# Designing a minibinder for methionine–tRNA ligase

The target was methionine–tRNA ligase from the Patescibacteria group.

Target sequence: MTFEEFKKVDLRVAKIVSAEKVPDSEKLLRLEINCGDKNEAGESVKRQVVSGIAKSYAPENLIGKEILIVANLEPRQLMGLISNGMLLAVRNADGQPVILMPEKEVAAGTEIG

Starting binder: SENELAAAVAFLLEAPSFGFSEKQEERLFNLFMAEFDRQGRLGLEADPESHIIRFSSNKATEVLERLAKEVRAQN

This is the structural model for those sequences.
Amino acid sequence: MTFEEFKKVDLRVAKIVSAEKVPDSEKLLRLEINCGDKNEAGESVKRQVVSGIAKSYAPENLIGKEILIVANLEPRQLMGLISNGMLLAVRNADGQPVILMPEKEVAAGTEIG
Amino acid sequence: SENELAAAVAFLLEAPSFGFSEKQEERLFNLFMAEFDRQGRLGLEADPESHIIRFSSNKATEVLERLAKEVRAQN
Repeated sequence: MTFEEFKKVDLRVAKIVSAEKVPDSEKLLRLEINCGDKNEAGESVKRQVVSGIAKSYAPENLIGKEILIVANLEPRQLMGLISNGMLLAVRNADGQPVILMPEKEVAAGTEIG
Repeated sequence: SENELAAAVAFLLEAPSFGFSEKQEERLFNLFMAEFDRQGRLGLEADPESHIIRFSSNKATEVLERLAKEVRAQN
């Protein structure tokens, strides 16, 4: 990866608007997030992300939380669902993902870097 | 590659703290990517099946801090 390619990486804060388990998956949650996207009318547009955090997080406990997301990837299909971003996590002592969050609330879509 | 993406994300999270110019940041980035290639993942993983970027250790941060001192010493 060149420095010019690196400069195009879009890492931003997103807010989880809804979350649910993916049917027939033990690992995947389907999230709707606000990451600052707006339509031509200036209205907020949600984005779908599918992420392997279900073993660490119940969906109901995620609503309203802010996460860090790479927002400019080509979409990926997981279990027949389209995922439009990768979230950032660490591993805890049990090897399970723990999502990274801003210490203080910021506007959805805030760029990191 | 997805491994390079994970390295780029680690760089984005840490590098602003060094207060470098763009030229210094580019030098640091090139040094970090060379070290990432030499030492393997440095505890960074992009997992396409889970669609997560994971950080499993502080090795990338430690390497970046060391390399940042080298970049400062050259200016």

All structures and binding outcomes here were predicted computationally; none was measured.

## Round 1

E25L+P48L+R54I was predicted to improve binding and became the incumbent. Binder R54, on strand 2, had sat near target R91. Isoleucine kept that contact without the like charge, and binder D47 gained a salt bridge to R91. In the binder's loop, L48 added a backbone hydrogen bond to target R76 and touched M86, while position 25 still met target F3. Relieved repulsion plausibly helped, although no change was tested alone.

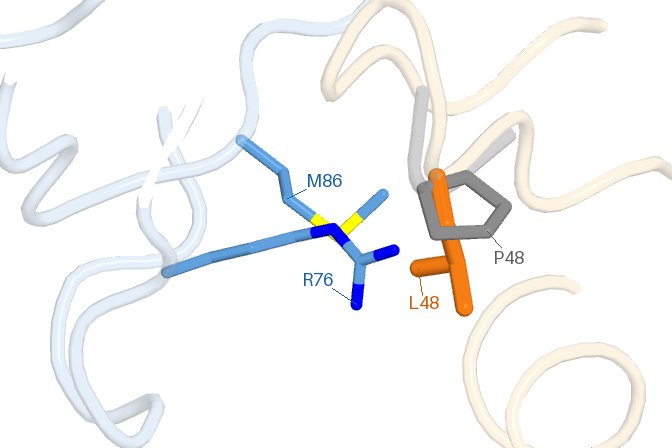
P48L, with the old side chain gray, the new one orange, and target R76 and M86 blue. Only one of the repeated predictions is pictured each time, with dashes for its possible hydrogen bonds; a bond that most other predictions lack is treated as absent in the text.

## Round 2

H51F sharply decreased predicted affinity. On strand 2, the histidine had hydrogen-bonded to target S83 and the G85 backbone. Phenylalanine cannot make those bonds, a likely cause, though the variant could not be placed reliably.

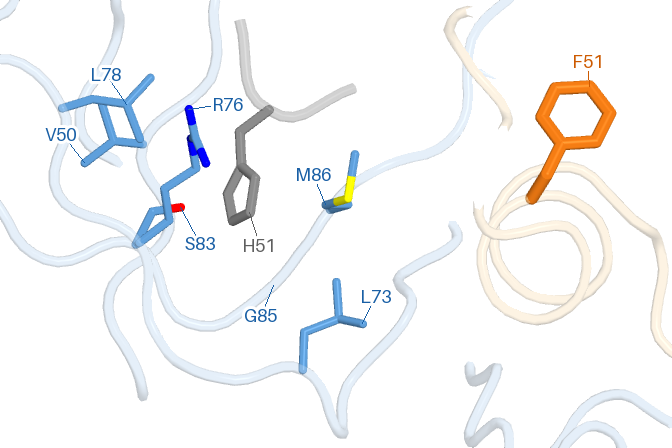
H51F laid onto the earlier pose, with target L78, S83 and G85.

## Round 3

A8V+L25F+I52M was predicted to impair binding. The enlarged helical residues, V8 and F25, both reached target F6, and binder M52 kept isoleucine's partners. Binder F29 lost target M1, but the mostly richer contacts did not explain the decline.

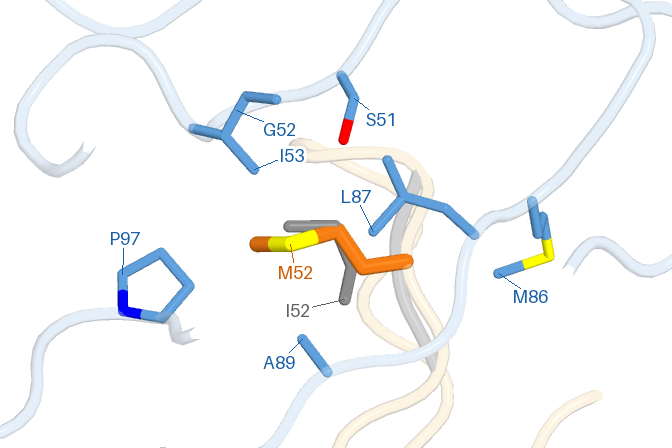
I52M beside target G52, L87 and P97.

## Round 4

With E4N+F29N+H51R, predicted affinity decreased greatly, and the modelled placement was uncertain. Binder E4 had hydrogen-bonded to target M1, and F29 had covered target M1, T2, F3 and F6. Losing that aromatic cover, or forcing a long arginine into the histidine's site, could have been responsible.

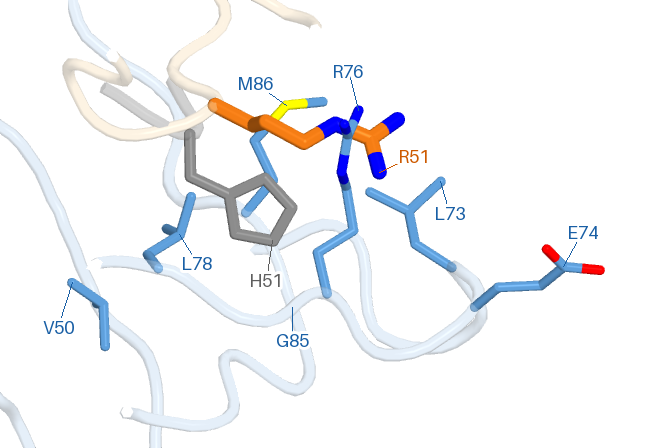
H51R with target R76, L78 and G85.

## Round 5

L5I+L48F+S50F was predicted to impair binding severely, leaving no trustworthy arrangement. Binder L5 had touched target V9 and L73, while loop residues 48 and 50 had made backbone hydrogen bonds to target R76 and G52. Bulky rings may have disrupted this loop.

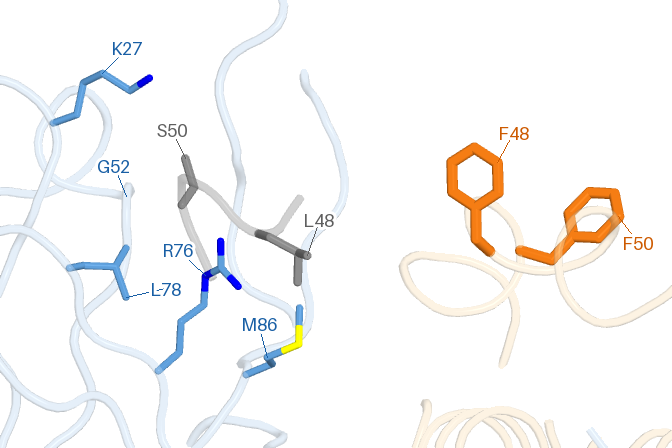
L48F+S50F laid onto the earlier pose, near target K27, G52 and R76.

## Round 6

S50D+H51N+N58D+N75Q increased predicted affinity and was carried forward. Binder D50 added a salt bridge to target K27 and a backbone hydrogen bond to S51. Binder N51 preserved histidine's bonds to target S83 and G85 and added one to the V50 backbone. Since positions 58 and 75 made no persistent contact, this polar pair probably mattered most.

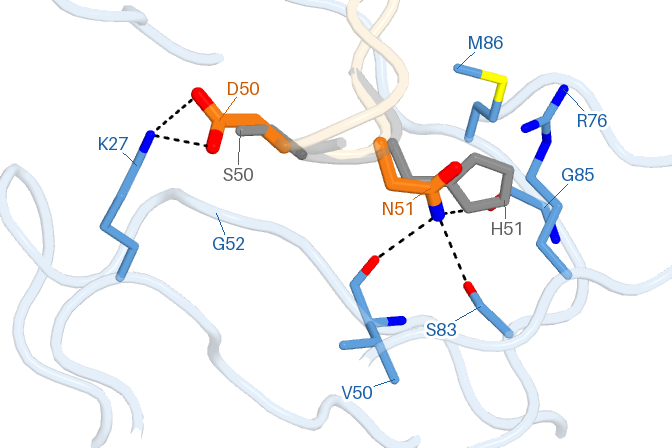
H51N+S50D among target K27, V50, G52, S83 and G85.

## Round 7

A46I was predicted to impair binding. On strand 1, isoleucine rested against target M86, which alanine had only grazed. Elsewhere, contacts with target V70, I112 and S51 disappeared as others formed, suggesting that the added bulk shifted the fit.

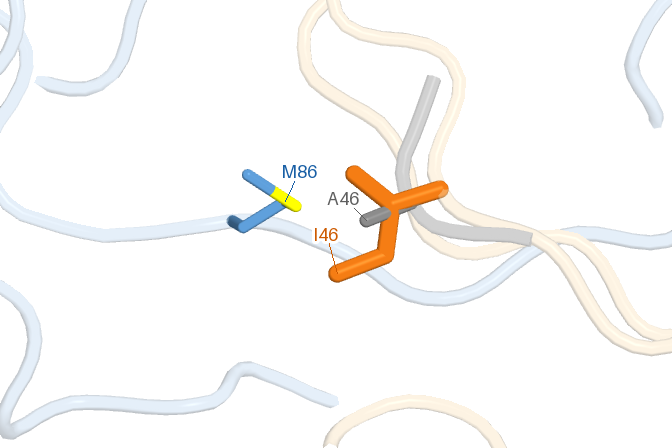
A46I beside target M86.

## Round 8

Predicted affinity decreased steeply with E4Y+L5F+A8W+L12F, all on helix 1. Binder W8 and F12 reached more of the target, but Y4 lost the hydrogen bond to target M1, and F5 lost target V9 and V70. The helix may have had too little room for so many rings.

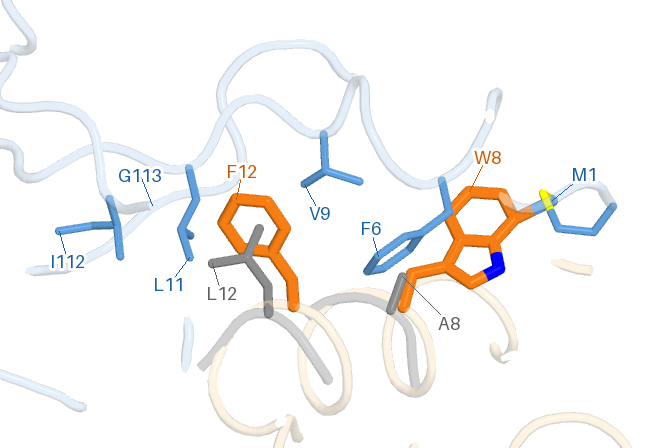
L12F+A8W against target M1, F6, L11 and I112.

## Round 9

L12F+Q39E+A46V+I52L was predicted to impair binding greatly. Binder F12 added target L11 and G113, V46 engaged target M86, and L52 added target I53; E39 made no lasting contact. Meanwhile, binder L5 lost target V9 and V70, so new packing seemingly displaced old.

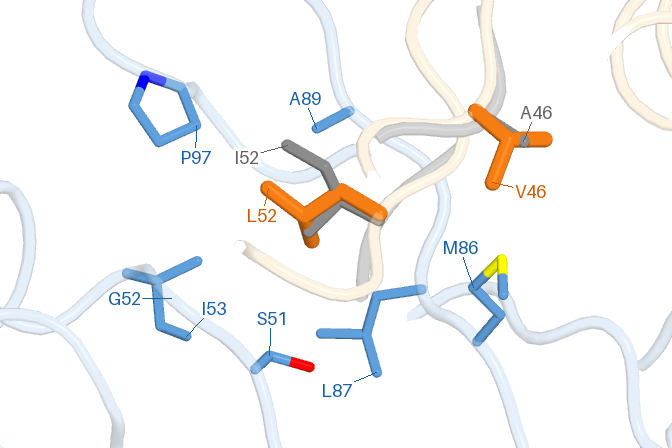
I52L+A46V near target I53, M86, L87 and P97.

## Round 10

P16A decreased predicted affinity. Neither residue at this helix 1 position touched the target consistently, yet contacts with target V70, S51 and V90 were lost. The cause was unclear, though proline may have shaped the helix usefully.

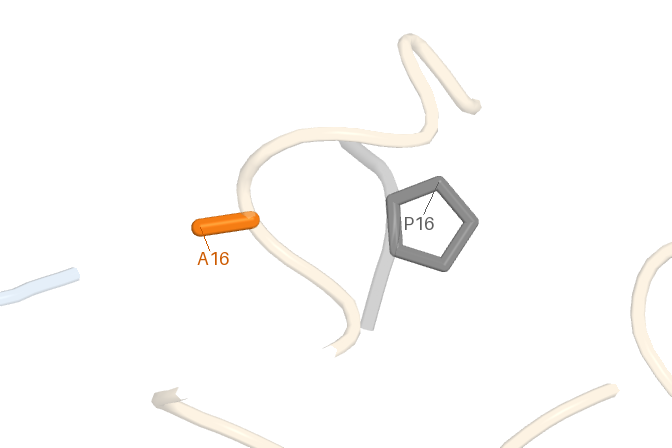
P16A, with the old binder laid onto the new pose and no target residue close enough to draw.

## Round 11

L12K+L25E+D50T left predicted affinity about the same, so the incumbent stayed. Binder K12 hydrogen-bonded to the backbone of target V9, E25 still touched target F3, and T50 gave up the salt bridge to target K27. Gains and losses may have cancelled.

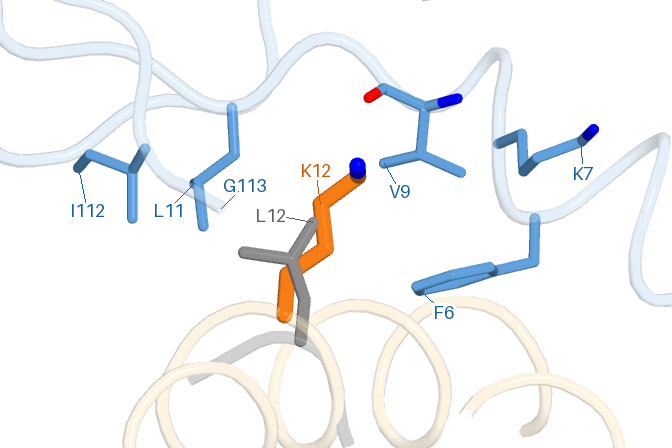
L12K beside target F6, V9 and L11.

## Round 12

F55A was predicted to improve binding, giving a new incumbent. Just past strand 2, alanine kept the backbone hydrogen bond with target A89 and contact with L88, but surrendered V90 and L100. Binder L13 now reached target L88, and L12 traded target I112 for L11 and G113. Removing the ring perhaps let helix 1 settle better.

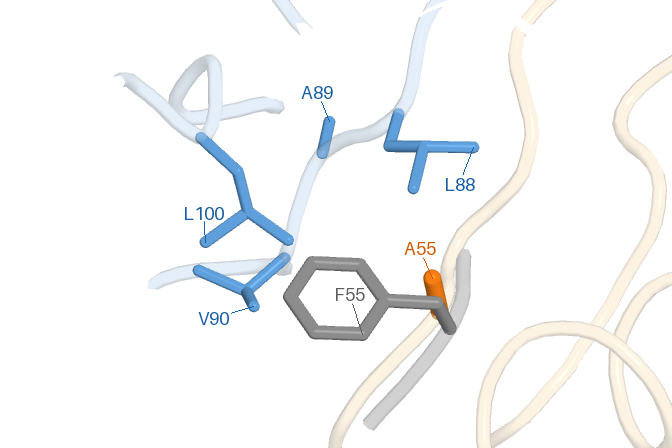
F55A with target L88, A89, V90 and L100.

## Round 13

L12R+I54V+A55F caused a large decrease in predicted affinity. Binder R12 hydrogen-bonded to the backbones of target F6 and V9, but V54 lost target A89, and binder E45 lost its salt bridge to target R91. With phenylalanine restored, binder L13 again lacked contact with target L88, consistent with round 12.

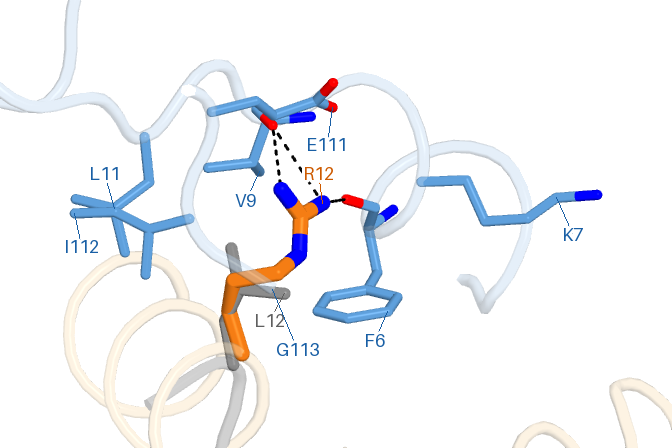
L12R near target F6, V9, I112 and G113.

## Round 14

I52M made little difference to predicted binding and was not kept. Methionine retained target P97 and exchanged L87 for G52, suggesting some tolerance at this strand position. The decline in round 3 therefore more likely involved its other changes.

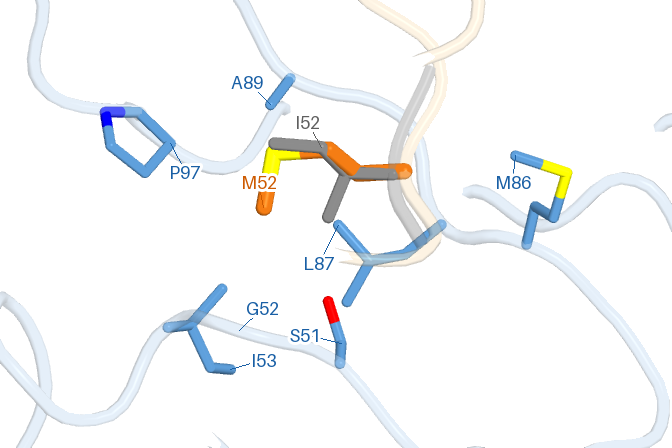
I52M among target G52, L87 and P97.

## Round 15

L12Y+E22Q+E49P+I53V was predicted to impair binding. Binder Y12 gained hydrogen bonds to the target backbone, but replacing the glutamates removed salt bridges to target K7 and K27, and the shorter V53 lost target V70. Those losses may have outweighed the gain.

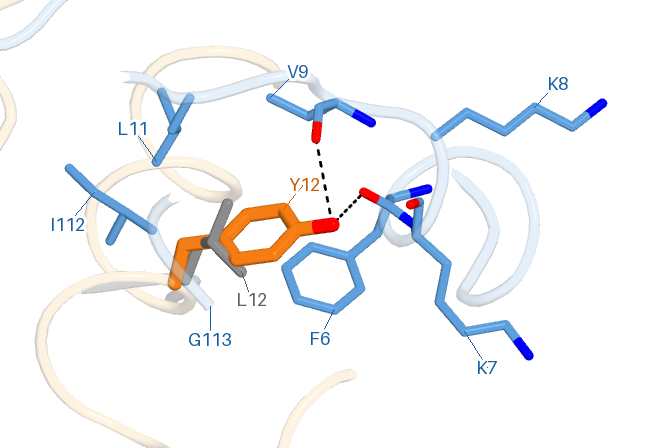
L12Y beside target F6, K7 and V9.

## Round 16

With I53V+A55L+S56L, predicted affinity decreased markedly. Backbone pairing survived, and binder L56 now lay against target V90. However, binder V53 lost target V70, I54 lost target V90, and L13 lost target L88. Bulk at position 55 was again a plausible contributor.

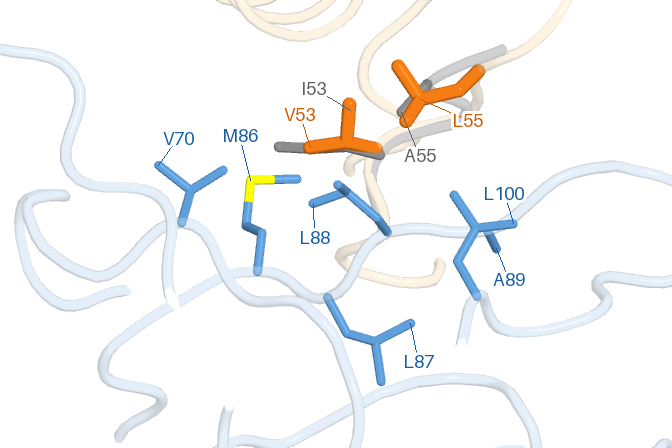
I53V+A55L with target V70, L87, L88 and A89.

## Round 17

V9I+M33E+I54H was predicted to impair binding strongly. On helix 1, I9 met target V70 instead of L88, while position 33 still only brushed target M1. Binder H54 kept target R91 but lost A89 and V90, which may suit an aliphatic partner better.

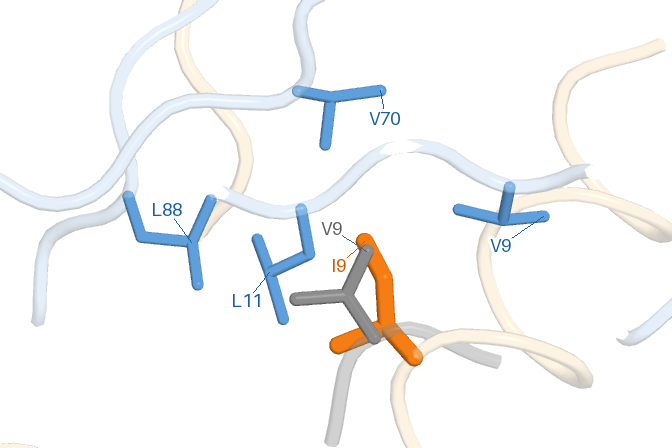
Binder V9I near target V9, L11, V70 and L88.

## Round 18

E45F greatly decreased predicted affinity. The strand 1 glutamate had formed a salt bridge with target R91, which phenylalanine scarcely reached. This lone change pointed to the charge pair as an important anchor.

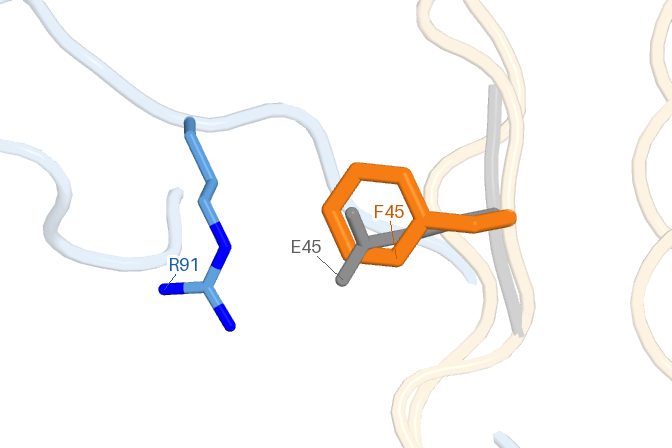
E45F beside target R91.

## The resulting design

The best design came from round 12 and carried E25L+P48L+S50D+H51N+R54I+F55A+N58D+N75Q. It was predicted to bind far better than the start, with a confidently modelled interface.

Final binder: SENELAAAVAFLLEAPSFGFSEKQLERLFNLFMAEFDRQGRLGLEADLEDNIIIASSDKATEVLERLAKEVRAQQ

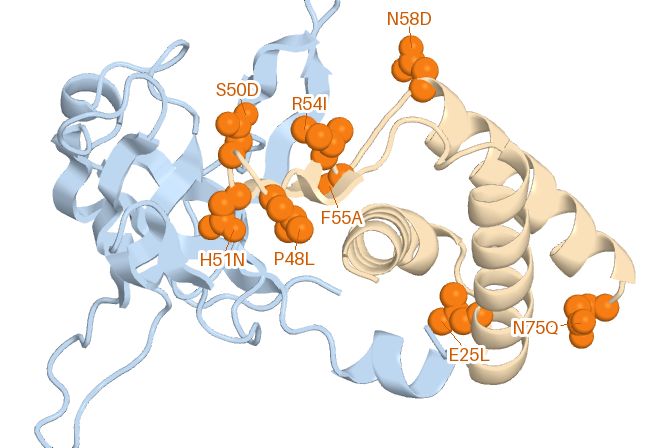
The final complex, with the target pale blue, the binder pale orange, and side chains changed from the start as orange spheres.

## What the predictions favored

Binder strand 2 carried the core of the modelled interface, with I53 and the adjoining A55 pairing with the target backbone at L87 and A89. The predictions favored aliphatic side chains at binder positions 52 to 54, a small one at 55, and a compact hydrogen-bonding one at 51, facing target S83 and G85. They also favored acids opposite the target's basic residues: most clearly binder E45 at target R91, and less certainly D47 at R91, E49 and D50 at K27, and E22 at K7.

The binder's helices supplied hydrophobic cover, with L5, V9, L12 and L13 along helix 1, and F29 over target F3 and F6. The predictions disfavored phenylalanine at binder position 45 or 51, added bulk at 46 or 55, alanine in place of P16, and several new rings at once in helix 1 or the loop before strand 2. Extra contacts alone often failed to increase predicted affinity.